# Substitutions in a nanobody directed at a tRNA ligase B5 domain

The target was the B5 domain of the phenylalanine–tRNA ligase beta subunit from Synechococcus sp. Its modelled binding site was largely helical, mixing charged side chains with aliphatic and aromatic ones.

Target sequence: PLERTLKLRLSRLIDVLGEEVRPEDVEEILPALGFQLSRCQAVAPEAPPLPATETAGVAGCVWQVSVPPYRLRDVEREIDLIEEFARLYGYDRFSE

Starting nanobody sequence: EVQLVESGGGLVQPGGSLTLSCAASGSISRILIMAWYRQAPGKKRELVAGISSRGYTKYMDSVKGRFTISRDNAKNSVYLQMNSLRAEDTAVYYCAALIFLDTPDEKIKNYWGQGTLVTVSS

All structures and outcomes were computed, and none was measured. Residues were numbered sequentially along each chain, without an antibody scheme. Each variant carried substitutions in the binder and was compared with the reference, the best design up to that point.

## 1. R54G/Y111N

This variant was predicted to bind far less avidly than the starting design. In CDR2, R54 had formed salt bridges with target D74 and E84, despite lying near positive R71 and R87. Y111 in CDR3 had only grazed target F94. The variant could not be placed reliably, and neither substitution could be blamed alone.

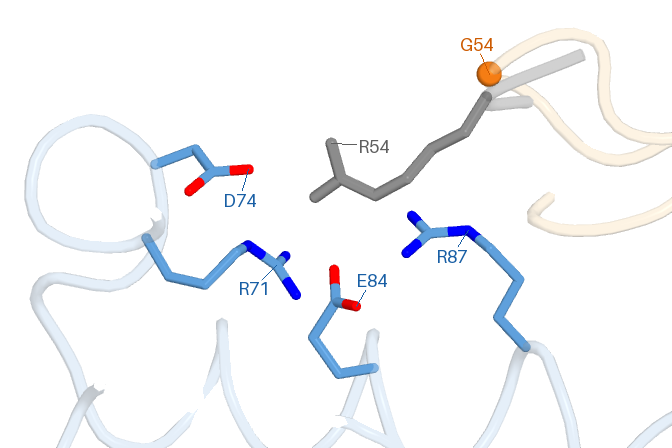
R54G laid onto the earlier pose beside target R71, D74, E84 and R87, with the old side chain gray, the new orange and target residues blue. Throughout, dashed lines are the polar contacts of just the one model drawn; the discussion ignores those that don't recur across predictions.

## 2. N110I

Under N110I, predicted binding was worse. The CDR3 asparagine had rested against target F94, whereas isoleucine touched both R93 and F94. The added contact brought no benefit, perhaps because this position suited a polar side chain.

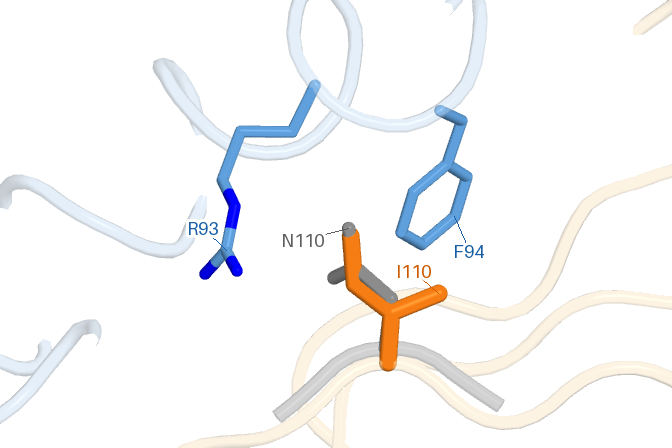
N110I beside target R93 and F94.

## 3. Y56D

Y56D brought a predicted gain in complex formation and was carried forward. The CDR2 tyrosine had only brushed target Y91, aspartate made no lasting contact, and binder R54 lost its salt bridge to target E84. These contacts did not explain the gain.

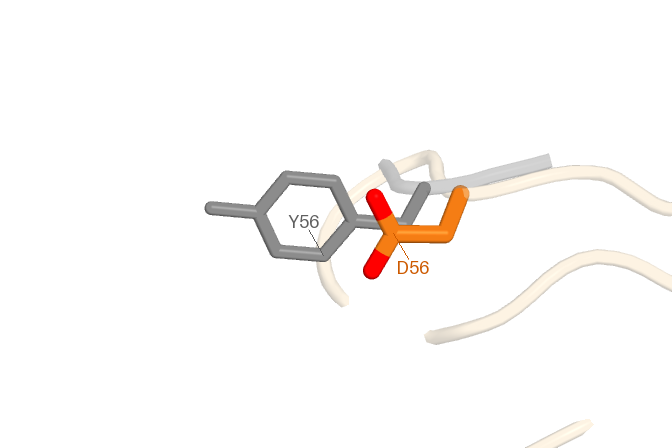
Y56D, with no target residue close enough to be drawn.

## 4. K109R

K109R was computed to be a probable improvement and joined the reference. The CDR3 lysine had lacked a steady partner, whereas arginine donated a hydrogen bond to the backbone of target V16. That bond plausibly outweighed the loss of packing between binder K107 and the same valine.

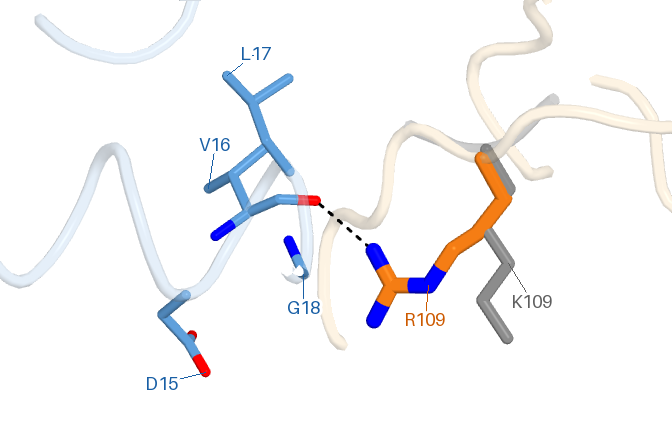
K109R beside target D15, V16, L17 and G18.

## 5. K107N

With K107N in place, the binder was predicted to fall far short of the reference. K107 in CDR3 had held target D15 through a salt bridge and a hydrogen bond to its backbone. The shorter, neutral asparagine scarcely reached D15 or V16, and a new bond from binder R109 to the target L17 backbone apparently could not compensate.

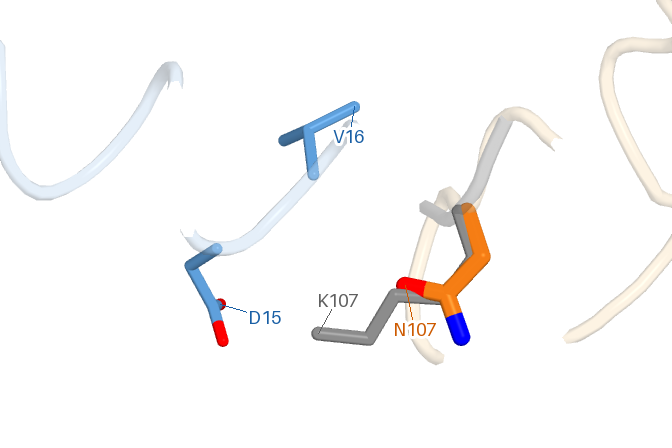
K107N beside target D15 and V16.

## 6. R54D/N110H

This variant was expected to bind about as well as the reference and was not retained. Position 54 lost its packing against target R87 and its salt bridge to E84, which had reappeared in the reference. H110 kept contact with target F94 but not R93, while binder S52 gained a backbone hydrogen bond to target Y91. Arginine at 54 thus seemed dispensable in this combination.

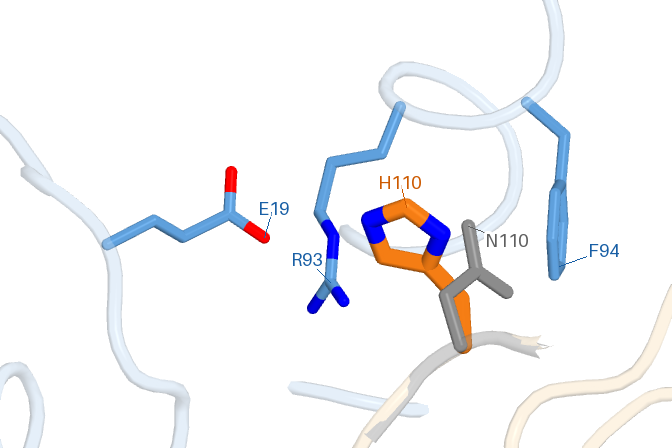
N110H beside target E19, R93 and F94.

## 7. T57M/R109Q

Under T57M/R109Q, modelled binding was worse. Neither residue at CDR2 position 57 engaged the target steadily. Glutamine at 109 lost the bond to the target V16 backbone, although binder L47 gained contact with target Y91. The missing bond was a plausible cause, but an effect of methionine could not be excluded.

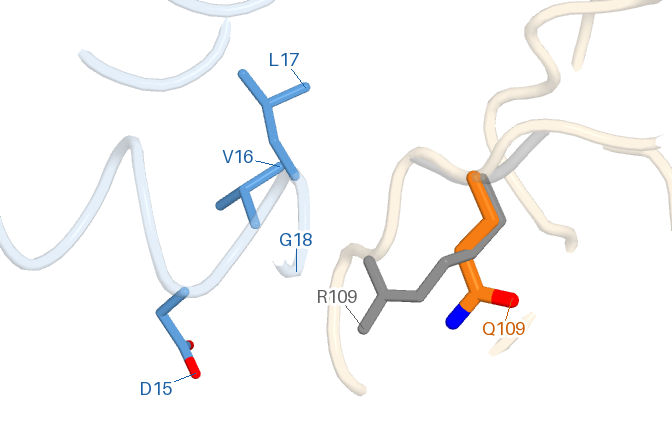
R109Q beside target D15, V16, L17 and G18.

## 8. S52D/R109K

The predicted consequence of S52D/R109K was a gain, and it became the reference. In CDR2, D52 kept serine's packing against target R87 and added a salt bridge. Binder D56 now also paired with R87, while S53 lost its hydrogen bond to it. The restored K109 gave up the bond to target V16. Because this design differed from variant 3 only by S52D, the new aspartate probably supplied the advantage.

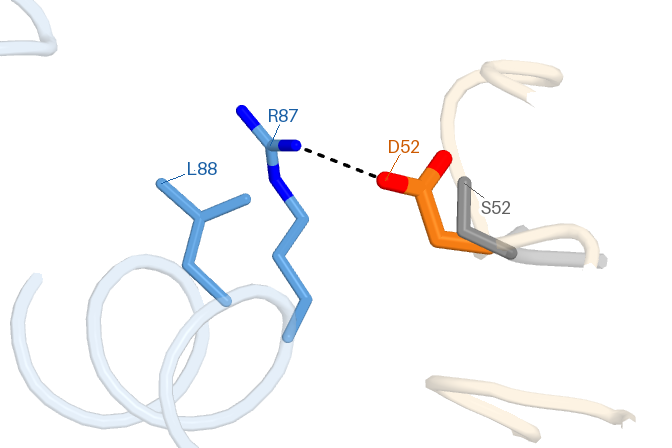
S52D beside target R87 and L88.

## 9. L98E/F100L

L98E/F100L was modelled as a probable wash, leaving the reference unchanged. In CDR3, E98 stayed against target A86 and exchanged packing on R93 for a salt bridge. L100 retained contact with target E83 but lost I79. The two effects may have been small or may have cancelled.

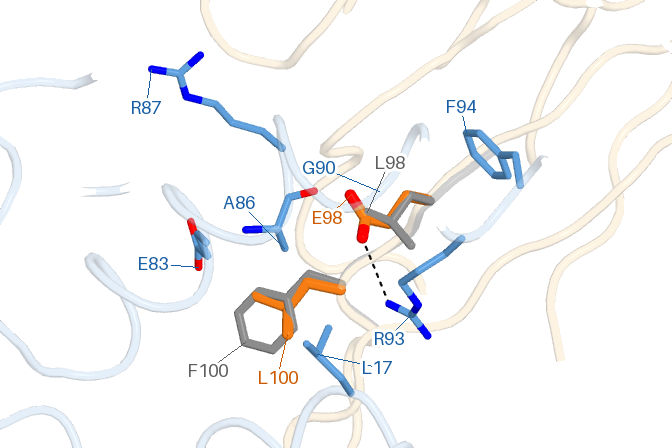
L98E/F100L beside target L17, E83, A86, R87, G90, R93 and F94.

## 10. D52F

With D52F in place, the binder was predicted to underperform the reference by a wide margin. No dependable arrangement of the complex emerged. Phenylalanine could not reproduce aspartate's salt bridge to target R87, and its ring may have been too bulky for a site that had accommodated small polar residues.

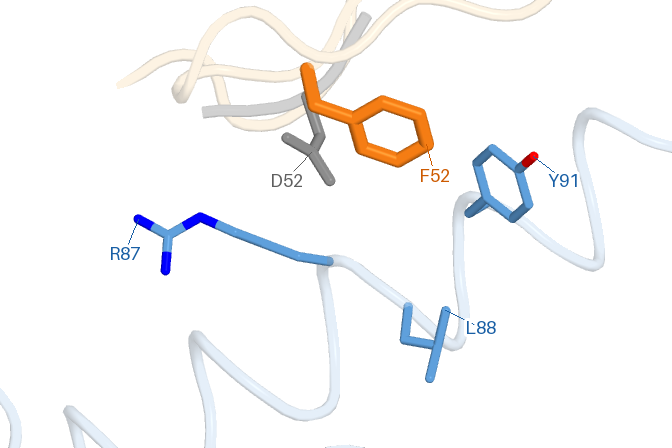
D52F beside target R87, L88 and Y91.

## 11. L98D

The L98D variant was predicted to bind about as avidly as the reference and was set aside. Leucine's packing against target A86 and R93 gave way to a salt bridge with R93 and contact with F94. As with glutamate earlier, charge pairing seemed to replace nonpolar contact without net benefit.

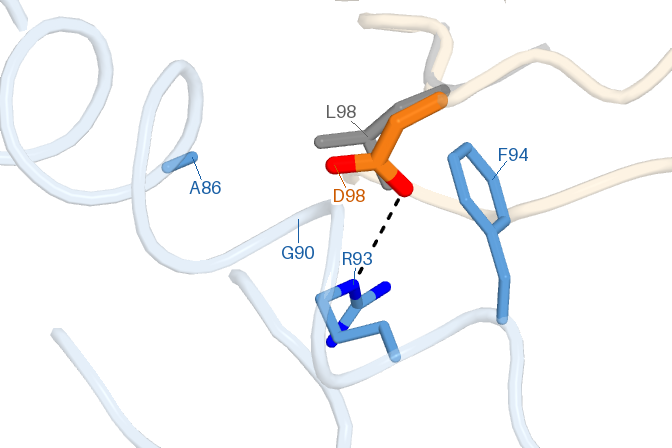
L98D beside target A86, G90, R93 and F94.

## 12. F100K

Under F100K, computed binding was essentially unaffected, and phenylalanine was kept. Lysine preserved the contacts with target I79 and E83, presumably through its methylene chain, and added a salt bridge to E83. The cost of desolvating the charges may have offset their attraction.

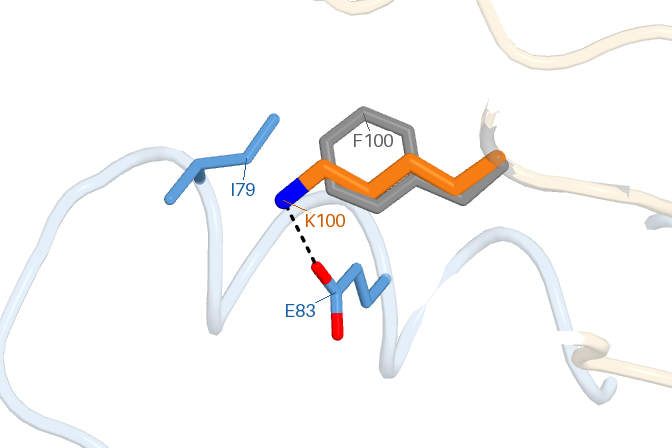
F100K beside target I79 and E83.

## 13. R54G/E106R

R54G/E106R caused a large predicted loss in complex formation. Glycine gave up the salt bridge to target D74 and most contact with R87. In CDR3, E106 had paired with target R12, whereas arginine, now of like charge, only skimmed R12, V16 and I79. Either substitution could have dominated the loss.

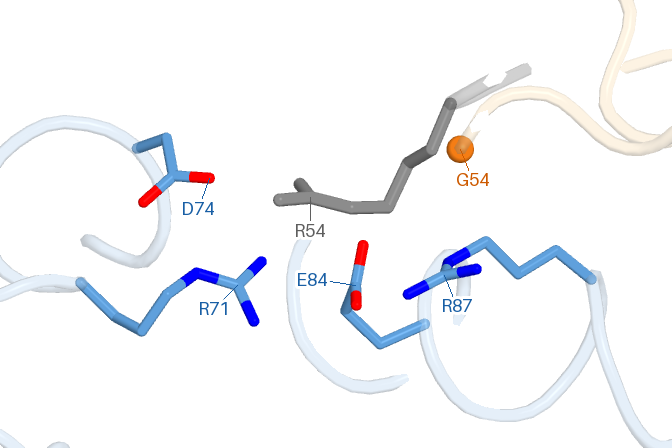
R54G beside target R71, D74, E84 and R87.

## 14. N110D

N110D was predicted to make little difference and was not adopted. Aspartate, close to asparagine in shape, stayed against target F94 and added a hydrogen bond to the target S95 backbone. The result was consistent with a tolerance for polar residues here.

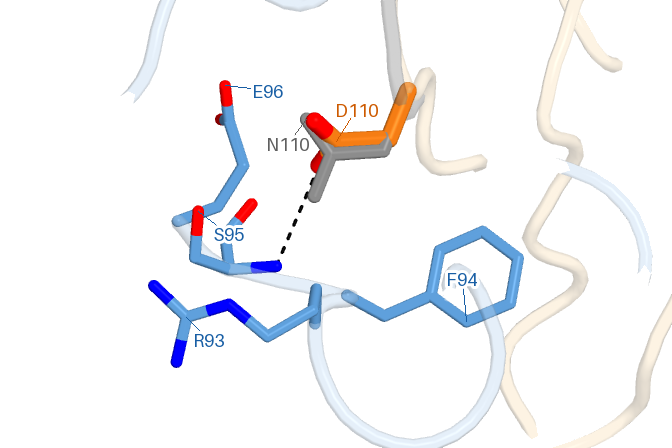
N110D beside target R93, F94, S95 and E96.

## 15. I33D/R54A

Carrying I33D/R54A, the binder was expected to fare far worse than the reference. I33 in CDR1 had nestled against target R87, G90, Y91 and F94. Burying a charge there was probably costly, and alanine could not keep R54's salt bridge to target D74. The variant's placement was uncertain, and the two effects could not be separated.

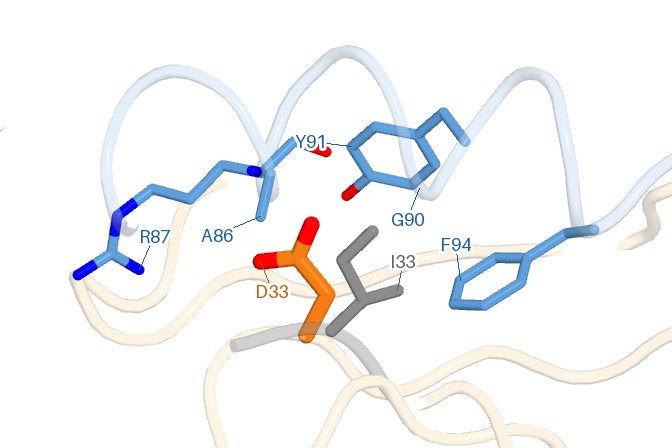
I33D beside target A86, R87, G90, Y91 and F94.

## 16. S53Y

The S53Y variant was predicted to bind about as well as the reference, which was retained. The CDR2 serine had made only glancing contact with target R87. Tyrosine lay against E83 and R87 and hydrogen-bonded to E84, but binder F100 lost contact with target E83, possibly cancelling the benefit.

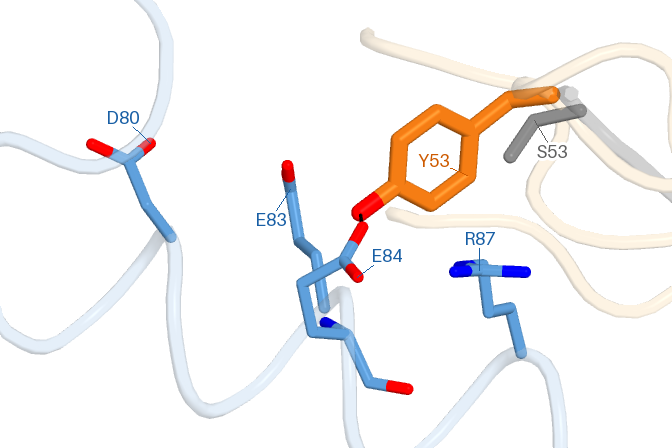
S53Y beside target D80, E83, E84 and R87.

## 17. A96F

Under A96F, predicted binding was worse. Both side chains at this CDR3 position touched target F94, but the larger one appeared to disturb its neighbors. Binder I33 lost contact with target F94, binder L98 with target R93, and binder D56 no longer paired with target R87.

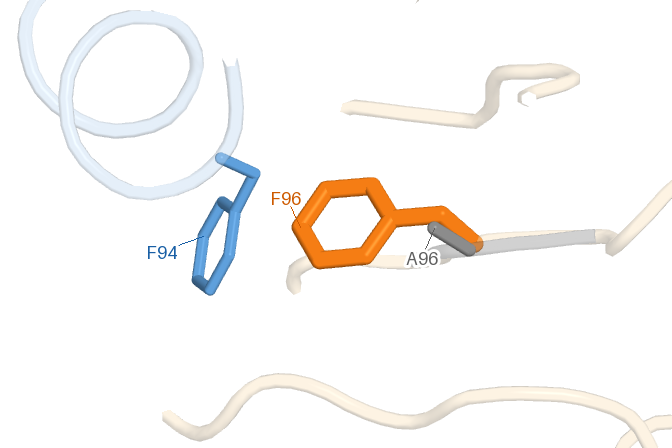
A96F beside target F94.

## 18. I33P

With I33P in place, the binder was predicted to lag far behind the reference. Proline still touched target R87, Y91 and F94 but lost G90. The salt bridges from binder R54 and D56 also disappeared, as did L47's contact with target Y91. Proline's constrained backbone may have shifted the surrounding interface.

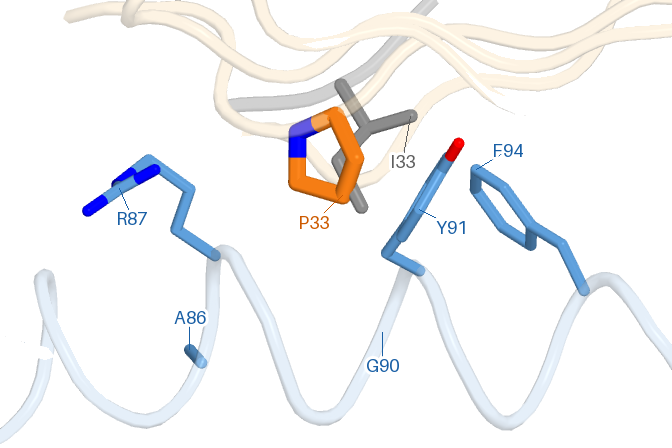
I33P beside target A86, R87, G90, Y91 and F94.

## The resulting design and the target's preferences

The best design was variant 8, which differed from the start by S52D/Y56D and was predicted to bind far better, with a confidently modelled interface.

Final sequence: EVQLVESGGGLVQPGGSLTLSCAASGSISRILIMAWYRQAPGKKRELVAGIDSRGDTKYMDSVKGRFTISRDNAKNSVYLQMNSLRAEDTAVYYCAALIFLDTPDEKIKNYWGQGTLVTVSS

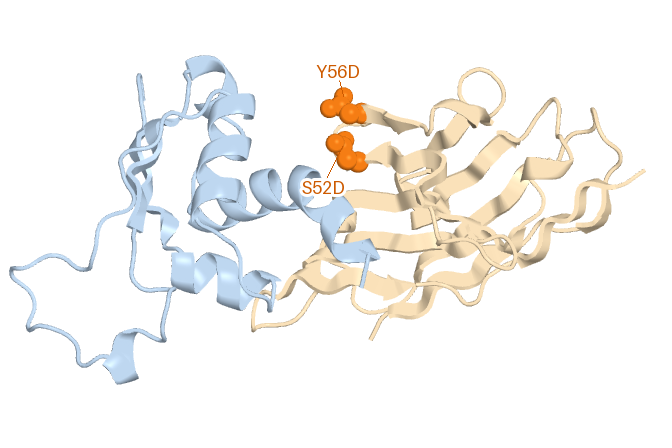
The final complex, with the target pale blue, the binder pale orange and the side chains changed by S52D/Y56D as orange spheres.

The predictions favored aspartates at binder positions 52 and 56 around target R87, and lysine at 107 against target D15. On the target surface bearing Y91 and F94, they favored isoleucine at 33, a small residue at 96 and a polar one at 110. Arginine at 109 helped in an earlier background but was not tried alongside D52.

Positions 53, 98 and 100 tolerated change, although extra polar contacts there brought no predicted gain. The predictions argued against bulky rings at 52 or 96, proline at 33 and loss of the lysine at 107. Glycine or alanine at 54, aspartate at 33 and charge reversal at 106 also warranted caution, though each was seen only in a double substitution.